The target is a UTRA domain-containing protein from Streptomycetaceae.

Target sequence: MAPPPWPLETRTTKRGNPVSMTGTVYTRAHAIKDGLLIEADPGIVEEMEFPAPVAMTEAVYRDCVAVPEAYAWTTGIRLDETEREWDLLLTASRAIKAAAGSGRQPRLALTLYRVPTDGTTRDARRVTLVAESSPGDHGERVITIMRPTERLPY

Starting minibinder sequence: KKSKYGPINEEEYKEYRIILEELQEELMEAAKKGASVEIIVDLSGKAKIAREIIQDYKERMKQ

This is the structural model for those sequences.
Amino acid sequence: MAPPPWPLETRTTKRGNPVSMTGTVYTRAHAIKDGLLIEADPGIVEEMEFPAPVAMTEAVYRDCVAVPEAYAWTTGIRLDETEREWDLLLTASRAIKAAAGSGRQPRLALTLYRVPTDGTTRDARRVTLVAESSPGDHGERVITIMRPTERLPY
Amino acid sequence: KKSKYGPINEEEYKEYRIILEELQEELMEAAKKGASVEIIVDLSGKAKIAREIIQDYKERMKQ
């Protein structure tokens, strides 16, 4: 039996009824504007033939795509953010395609290997993520890549 | 932005698609096996070049 998905103090959004006649629901568009979600490059999404728009959490972007300037300065190594995004999205695309033959799964486990950008090691380390399919702001299907412990911020 | 690679024909495009797939497999397998970051960077750089050449071809064919 798994523990509850979230401790109270780690929640980022709350689902509830509209507040009176003027309450505003927090949306995926808000999360993207606020930087809580980072949209995947639409050209990559199209090339990989994802069935829906793709975004990732800021934590996934930081861990798996971004290359801090300090990393290049400290190590002399030129990791490429665009190529890291391609590799992430290729991994997700393959997992989605493989799952299509085994039935519908709203959360798919992803395994990929990334060199950490904190300078602690030069070796690729295994990273486990999930790809979650869910309704977007207008009822369309969207895909969000996140850590296994994360939930949508809206 | 203007392409920094010369134009390719359809046959060359197909060859680069195969090259890219092979590089992607090699990169994923190397990373899985704990290859050094230098090997990862080398393979990633080659994949980037192949991908850029392919994208330039695709963009020209949209005209």
């Amino acid at each position: 039996m798994a523990p509850p998905p979230w401790p109270l103090e780690t929640r980022t959004t709350k689902r509830g009824n509209p507040v009176s006649m003027t309450g505003t629901v927090y949306t995926r568009a808000h999360a993207i504007k606020d930087g809580l979600l980072i949209e995947a490059d639409p050209g990559i999404v199209e090339e990989m033939e994802f069935p829906a728009p793709v975004a990732m959490t800021e934590a996934v972007y930081r861990d798996c795509v971004a290359v801090p300037e300090a990393y290049a300065w400290t190590t002399g190594i030129r990791l490429d953010e665009t190529e890291r995004e391609w590799d992430l999205l290729l991994t997700a695309s393959r997992a989605i395609k493989a799952a299509a033959g085994s039935g519908r799964q709203p959360r798919l486990a992803l395994t990929l290997y990334r060199v950490p950008t904190d300078g602690t090691t030069r070796d690729a380390r295994r990273v486990t993520l999930v790809a979650e399919s869910s309704p977007g702001d207008h009822g369309e299907r969207v895909i969000t890549i996140m850590r296994p412990t994360e939930r949508l911020p809206y | 932005k203007k392409s920094k690679y010369g134009p390719i024909n359809e046959e060359e495009y197909k060859e680069y698609r195969i090259i890219l797939e092979e590089l992607q497999e090699e990169l994923m397998e190397a990373a899985k096996k704990g290859a050094s970051v230098e090997i990862i960077v080398d393979l990633s750089g080659k994949a980037k070049i192949a991908r850029e050449i392919i994208q330039d071809y695709k963009e020209r064919m949209k005209q």

All structures and changes in binding described here are predicted, not measured.

The first mutant combines A35→L, in the binder's loop, with K48→H, in helix 2. A35 grazes target A124, while K48 forms a salt bridge with target D80 and lies against E83. The predicted effect is much weaker engagement, so the starting design remains the incumbent. No reliable pose emerges, perhaps because a shorter, mostly neutral histidine cannot serve this acidic patch.

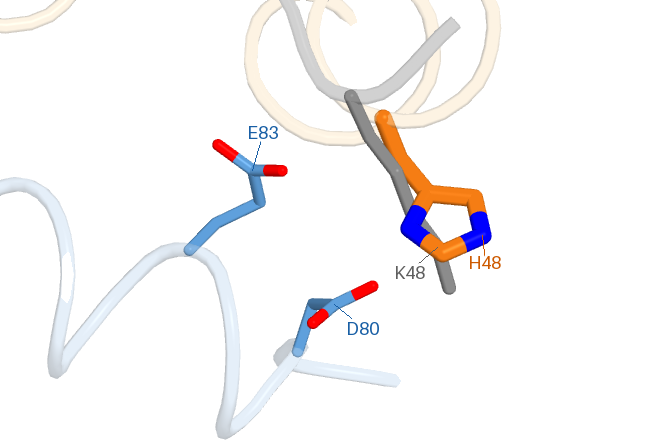
K48→H beside target D80 and E83, with the old side chain gray, the new one orange and target residues blue. Each close-up shows one of several predicted models, with close polar atoms joined by dashes; the description keeps to bonds found in a majority of the models.

K48→L and R51→H alter two basic residues of helix 2. K48 pairs with target D80, and R51 pairs with target E83 while resting on W86. Introducing both brings a steep decline in predicted binding. The mutant cannot be placed with confidence, which suggests that at least one of these charges helps position the helix.

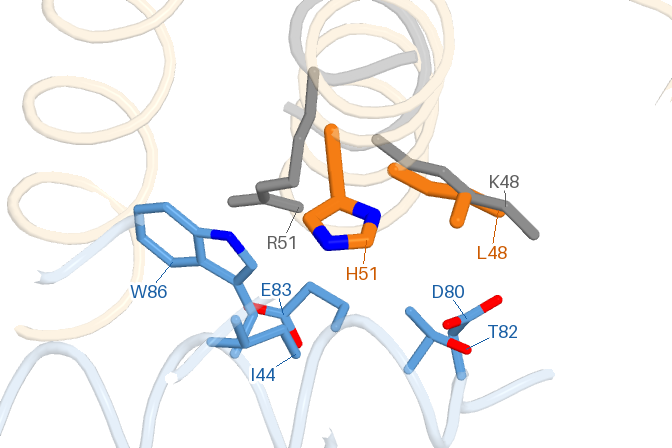
R51→H and K48→L near target I44, D80, T82, E83 and W86.

V41→A and A47→I, also in helix 2, change residues that only brush the target, at loop I77–L79 and at E83 respectively. When they are applied, binding is expected to strengthen, and this mutant becomes the incumbent. A41 stays marginal, but I47 and binder L20 now meet target W86. Binder Q24 gains a hydrogen bond to target D87 and binder M28 reaches target Y113, although the binder's E25 and K58 lose their salt bridges. Covering the tryptophan with nonpolar side chains plausibly outweighs those losses, though neither edit is tested alone.

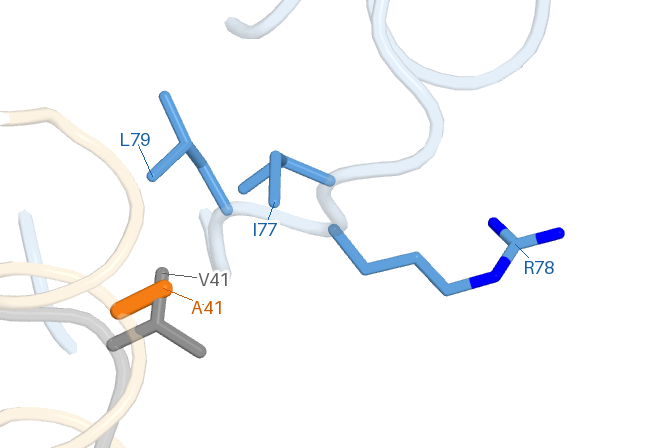
V41→A beside target I77, R78 and L79.

The next mutant carries Q24→K, V37→Y and R51→M. In helix 1, Q24 contacts target W86, D87 and L90. In helix 2, V37 nestles among target Y71, I77, L79, V115 and R122, sharing a backbone hydrogen bond with the last, and R51 bridges target E47 and E83. The variant is predicted to perform far worse than the incumbent. It has no dependable pose; tyrosine may overfill the valine's pocket, and methionine cannot form salt bridges.

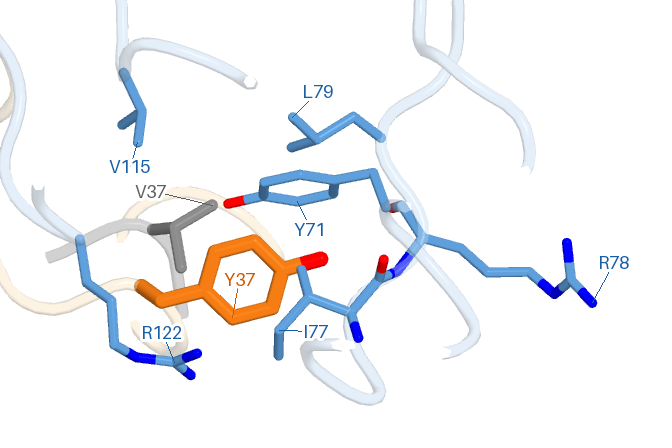
V37→Y, overlaid on the incumbent's pose, among target Y71, I77, L79, V115 and R122.

M28→Y, G34→M and K48→L change a contact with target Y113, a loop glycine skimming target D123 and A124, and the partner of target D80. The result is expected to be a much poorer binder. Y28 keeps its contact, M34 meets target D123, and L48 lies against target D80 and T82. Likely costs are the missing salt bridge and a lost backbone hydrogen bond between binder A35 and target A124.

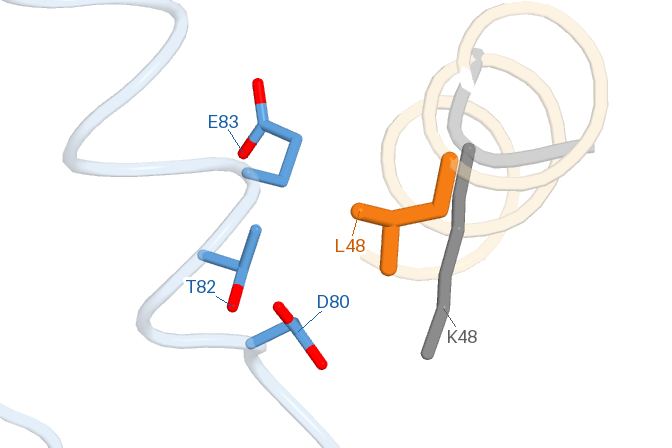
K48→L beside target D80, T82 and E83.

A31→M replaces a helix 1 residue resting on target Y113, and R51→V replaces the partner of target E47, E83 and W86. Their computed effect is a sharp reduction in engagement. No convincing pose is found. Methionine may crowd the tyrosine, while valine offers neither the reach nor the charge of arginine.

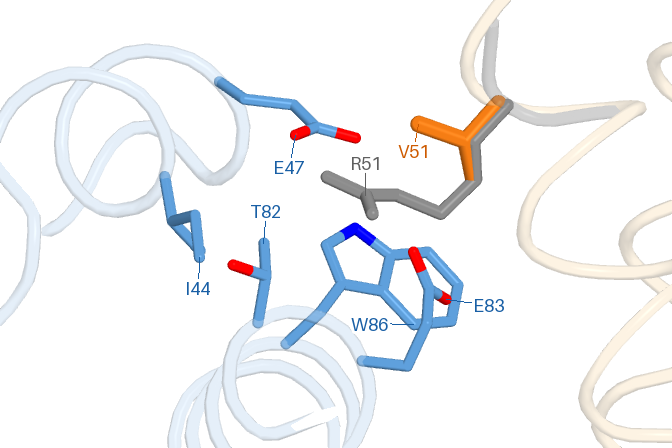
R51→V, overlaid on the incumbent's pose, near target E47, E83 and W86.

V37→F and K48→Q revisit the valine in the target's pocket and the lysine at target D80 and E83. Introducing them lowers predicted binding. The binder docks differently, with F37 against target G16 and R151–P153, and Q48 hydrogen-bonded to target H30. The move suggests that the original site accepts the ring, the loss of charge, or both, poorly.

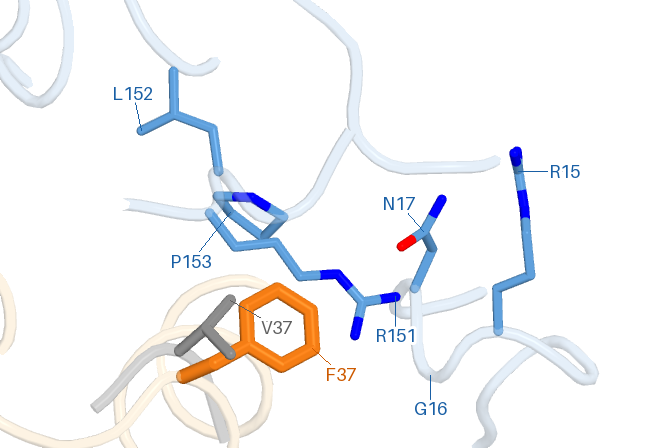
V37→F, with the incumbent overlaid on the mutant's pose, near target G16, R151, L152 and P153.

Q24→Y, M28→F and S36→T come next. Q24 touches target W86, D87 and L90, M28 touches target Y113, and the loop's S36 grazes target R122 and D123. With these applied, modelled binding strengthens, and all three pass into the incumbent. Y24 spreads across target W86, D87, L90 and R94 and hydrogen-bonds to T91, while binder E25 regains its salt bridge with target R94. F28 and T36 keep their predecessors' contacts. The broad ring lying along the target helix is a plausible contributor, but its share is not isolated.

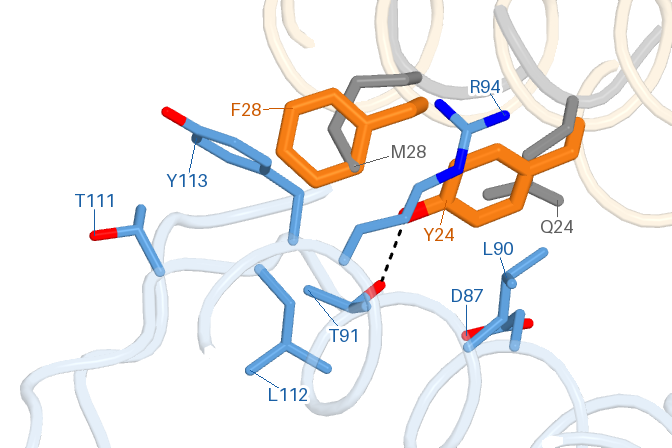
Q24→Y and M28→F near target D87, L90, T91, R94 and Y113.

L27→F, in helix 1, and G34→R enlarge residues that scarcely reach the target, the former at D87 and the latter at D123 and A124. This variant is predicted to fare worse than the incumbent. F27 presses on target D87, and R34 meets target D123 and R125. A nonpolar ring against a carboxylate and two arginines close together may both be unfavorable.

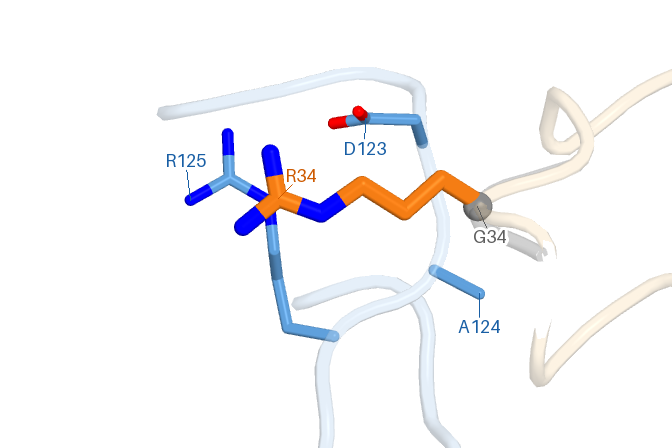
G34→R beside target D123, A124 and R125.

L27→K changes the same leucine near target D87, while D42→E alters a helix 2 residue with no lasting target contact. The pair is expected to make a better binder and is carried forward. K27 forms a salt bridge with target D87, and E42 remains unengaged. Binder I40 gains contact with target V115 and binder K62 pairs with target E46, though binder Y24 loses its hydrogen bond. Complementing the aspartate's charge is the most direct explanation, without excluding a role for E42.

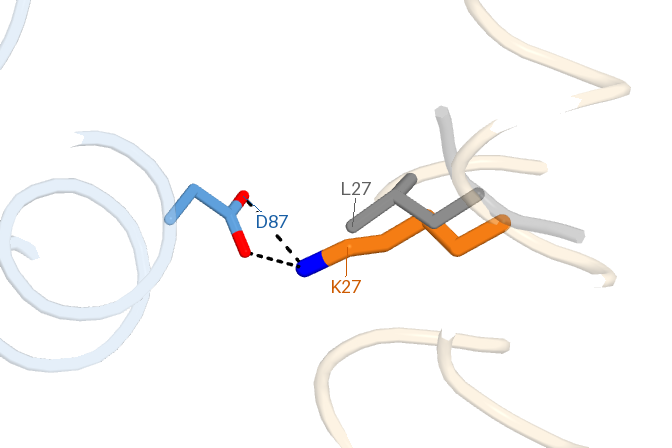
L27→K beside target D87.

K27→R and K62→R swap the partners of target D87 and E46, and A41→V restores valine at the edge of target I77–L79. The predicted effect is reduced engagement. Both salt bridges survive and V41 remains marginal, while binder V37 loses touch with target Y71. These small differences do not clearly explain the decline.

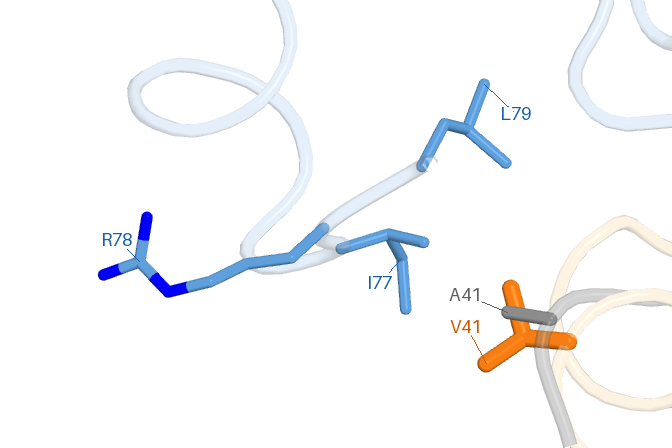
A41→V beside target I77, R78 and L79.

F28→W enlarges the ring on target Y113, and R51→Y replaces the arginine at target E47, E83 and W86. Introducing them yields a large drop in computed binding. W28 stays on its tyrosine, but Y51 merely rests against target E47, and binder L20 leaves target W86. Losing the arginine's salt bridges probably matters, in line with earlier edits there.

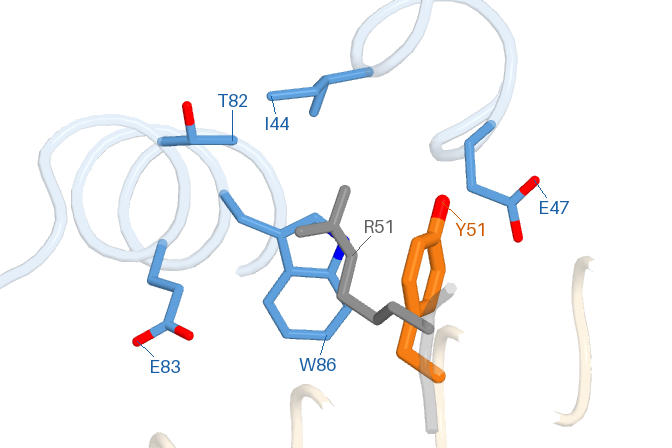
R51→Y near target I44, E47, T82, E83 and W86.

E25→D shortens the helix 1 partner of target R94, and I40→Y changes a helix 2 residue lying on target V115 and A124. When both are applied, binding is expected to weaken. D25 keeps the salt bridge and Y40 hydrogen-bonds to the backbone of target Y113. However, binder A35 loses its backbone bond and binder V37 parts from target Y71 and I77, so the bulkier tyrosine may unseat its neighbors.

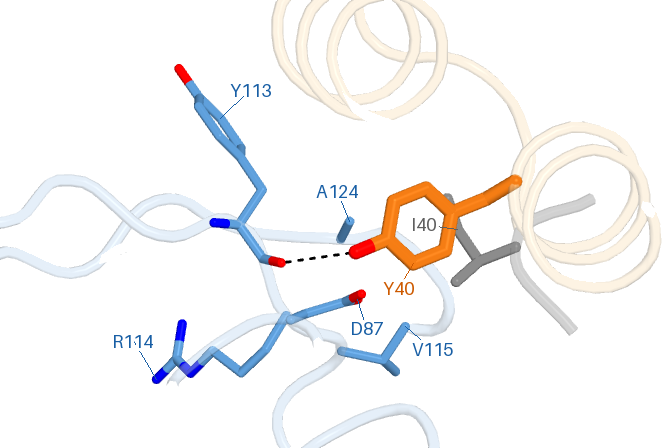
I40→Y near target D87, Y113, R114, V115 and A124.

Y24→Q removes the ring covering target W86, L90 and R94, and A41→L enlarges the alanine bordering target I77–L79. Against the target, this variant is predicted to perform far worse. Q24 retains only target L90, while L41 reaches target L79 and the binder's L20, V37 and E38 each give up contact. Thinner coverage of the target helix and crowding at its loop could both contribute.

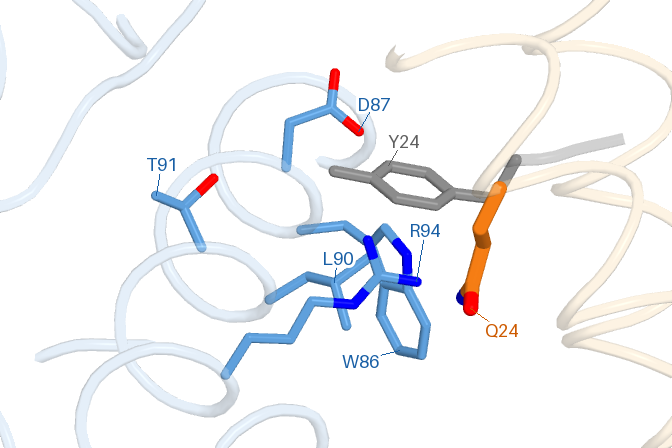
Y24→Q near target W86, D87, L90, T91 and R94.

G34→E and V37→D place acids at the glycine skirting target D123–R125 and at the pocket valine. The prediction is a much poorer binder. The pose shifts, leaving E34 without a stable partner and D37 only grazing target R122, while binder E38 loses its salt bridge to that arginine. Burying a carboxylate in a largely nonpolar pocket is probably too costly.

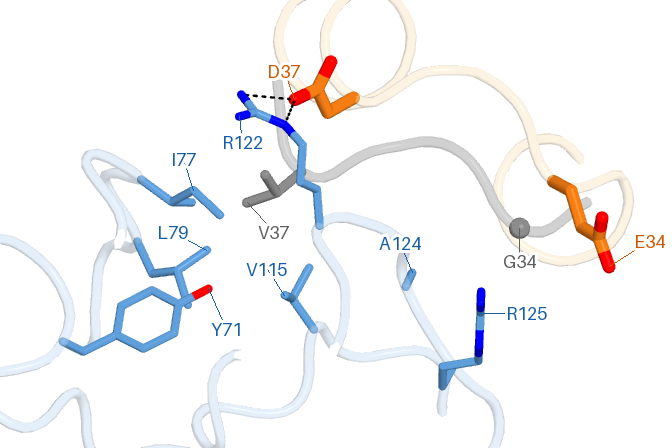
V37→D and G34→E near target Y71, I77, L79, V115, R122, A124 and R125.

K32→F changes a helix 1 lysine lying on target Y113, and Q55→H a helix 2 glutamine just reaching target E47. Their modelled effect is greatly reduced engagement. F32 still meets the tyrosine and H55 has no persistent partner, so the contacts leave the size of this loss unexplained.

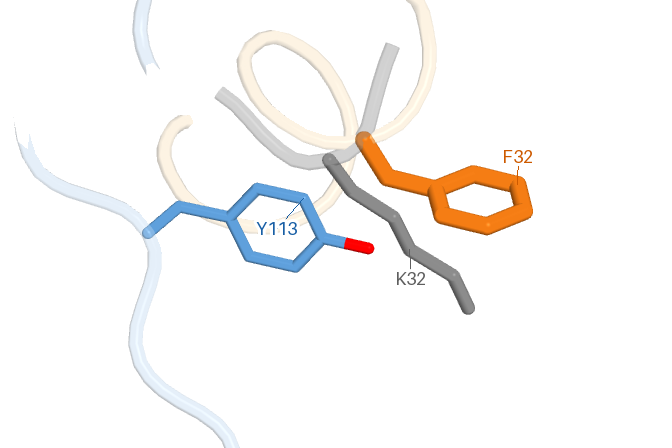
K32→F beside target Y113.

V37→T and A41→S add hydroxyl groups in the pocket and beside target I77–L79. Introducing them produces a severe fall in predicted binding. T37 hydrogen-bonds to the backbone of target R122 but loses the valine's packing, and S41 makes no steady contact. Since threonine is about the size of valine, polarity is a likely cause.

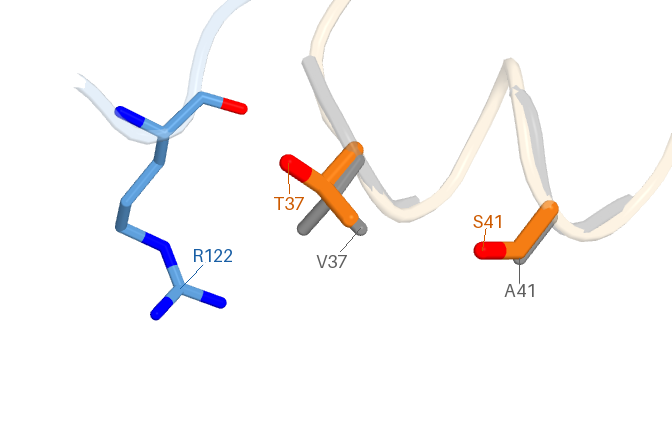
V37→T and A41→S, with the incumbent overlaid on the mutant's pose, near target R122.

K32→Y, V37→E and R51→E alter a contact with target Y113, the pocket valine, and the partner of target E47 and E83. With these applied, binding is expected to weaken greatly. No trustworthy pose remains, plausibly because E37 brings charge to the pocket and E51 repels the target's glutamates.

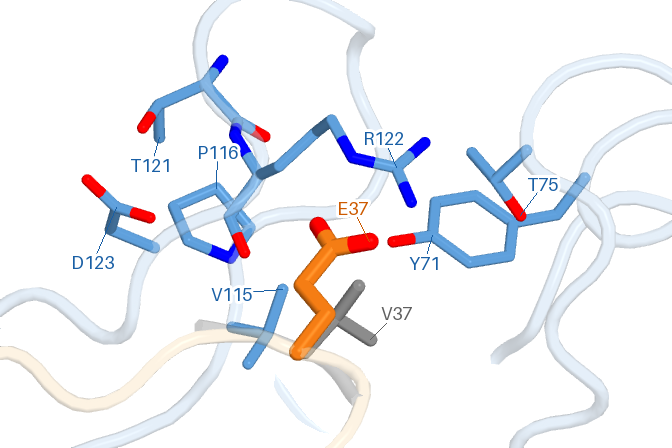
V37→E, overlaid on the incumbent's pose, near target Y71, V115, R122 and D123.

The best design overall carries Q24→Y, L27→K, M28→F, S36→T, V41→A, D42→E and A47→I. It is predicted to bind far better than the starting design, through a confidently modelled interface.

Final sequence: KKSKYGPINEEEYKEYRIILEELYEEKFEAAKKGATVEIIAELSGKIKIAREIIQDYKERMKQ

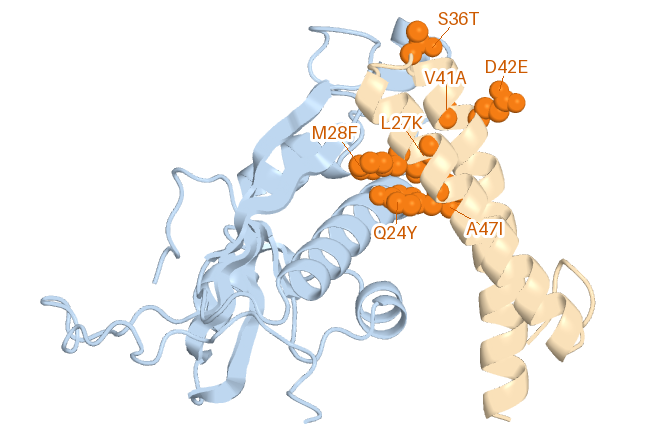
The final complex, with the target pale blue, the binder pale orange and side chains that differ from the start as orange spheres.

The predictions favor nonpolar contacts bordered by complementary charges, although edits made in groups leave each position's role an inference. The target pocket of Y71, I77, L79, V115 and R122 suits a compact nonpolar residue, binder V37, with I40 and a small A41 nearby and backbone hydrogen bonds from A35 and V37. Target W86 is covered by binder L20, I47, R51 and the aromatic Y24, and target Y113 by binder F28, A31 and K32. Basic binder residues answer the target's acids: K27 pairs with D87, K48 with D80, R51 with E47 and E83, and K62 with E46. In turn, binder E21 and E25 meet target R94, and binder E38 meets target R122.

The predictions disfavor mutants with aromatic, polar or acidic residues at binder position 37, those lacking the positive charge at 48 or 51, and those adding bulk at 31, 32, 34, 40 or 41.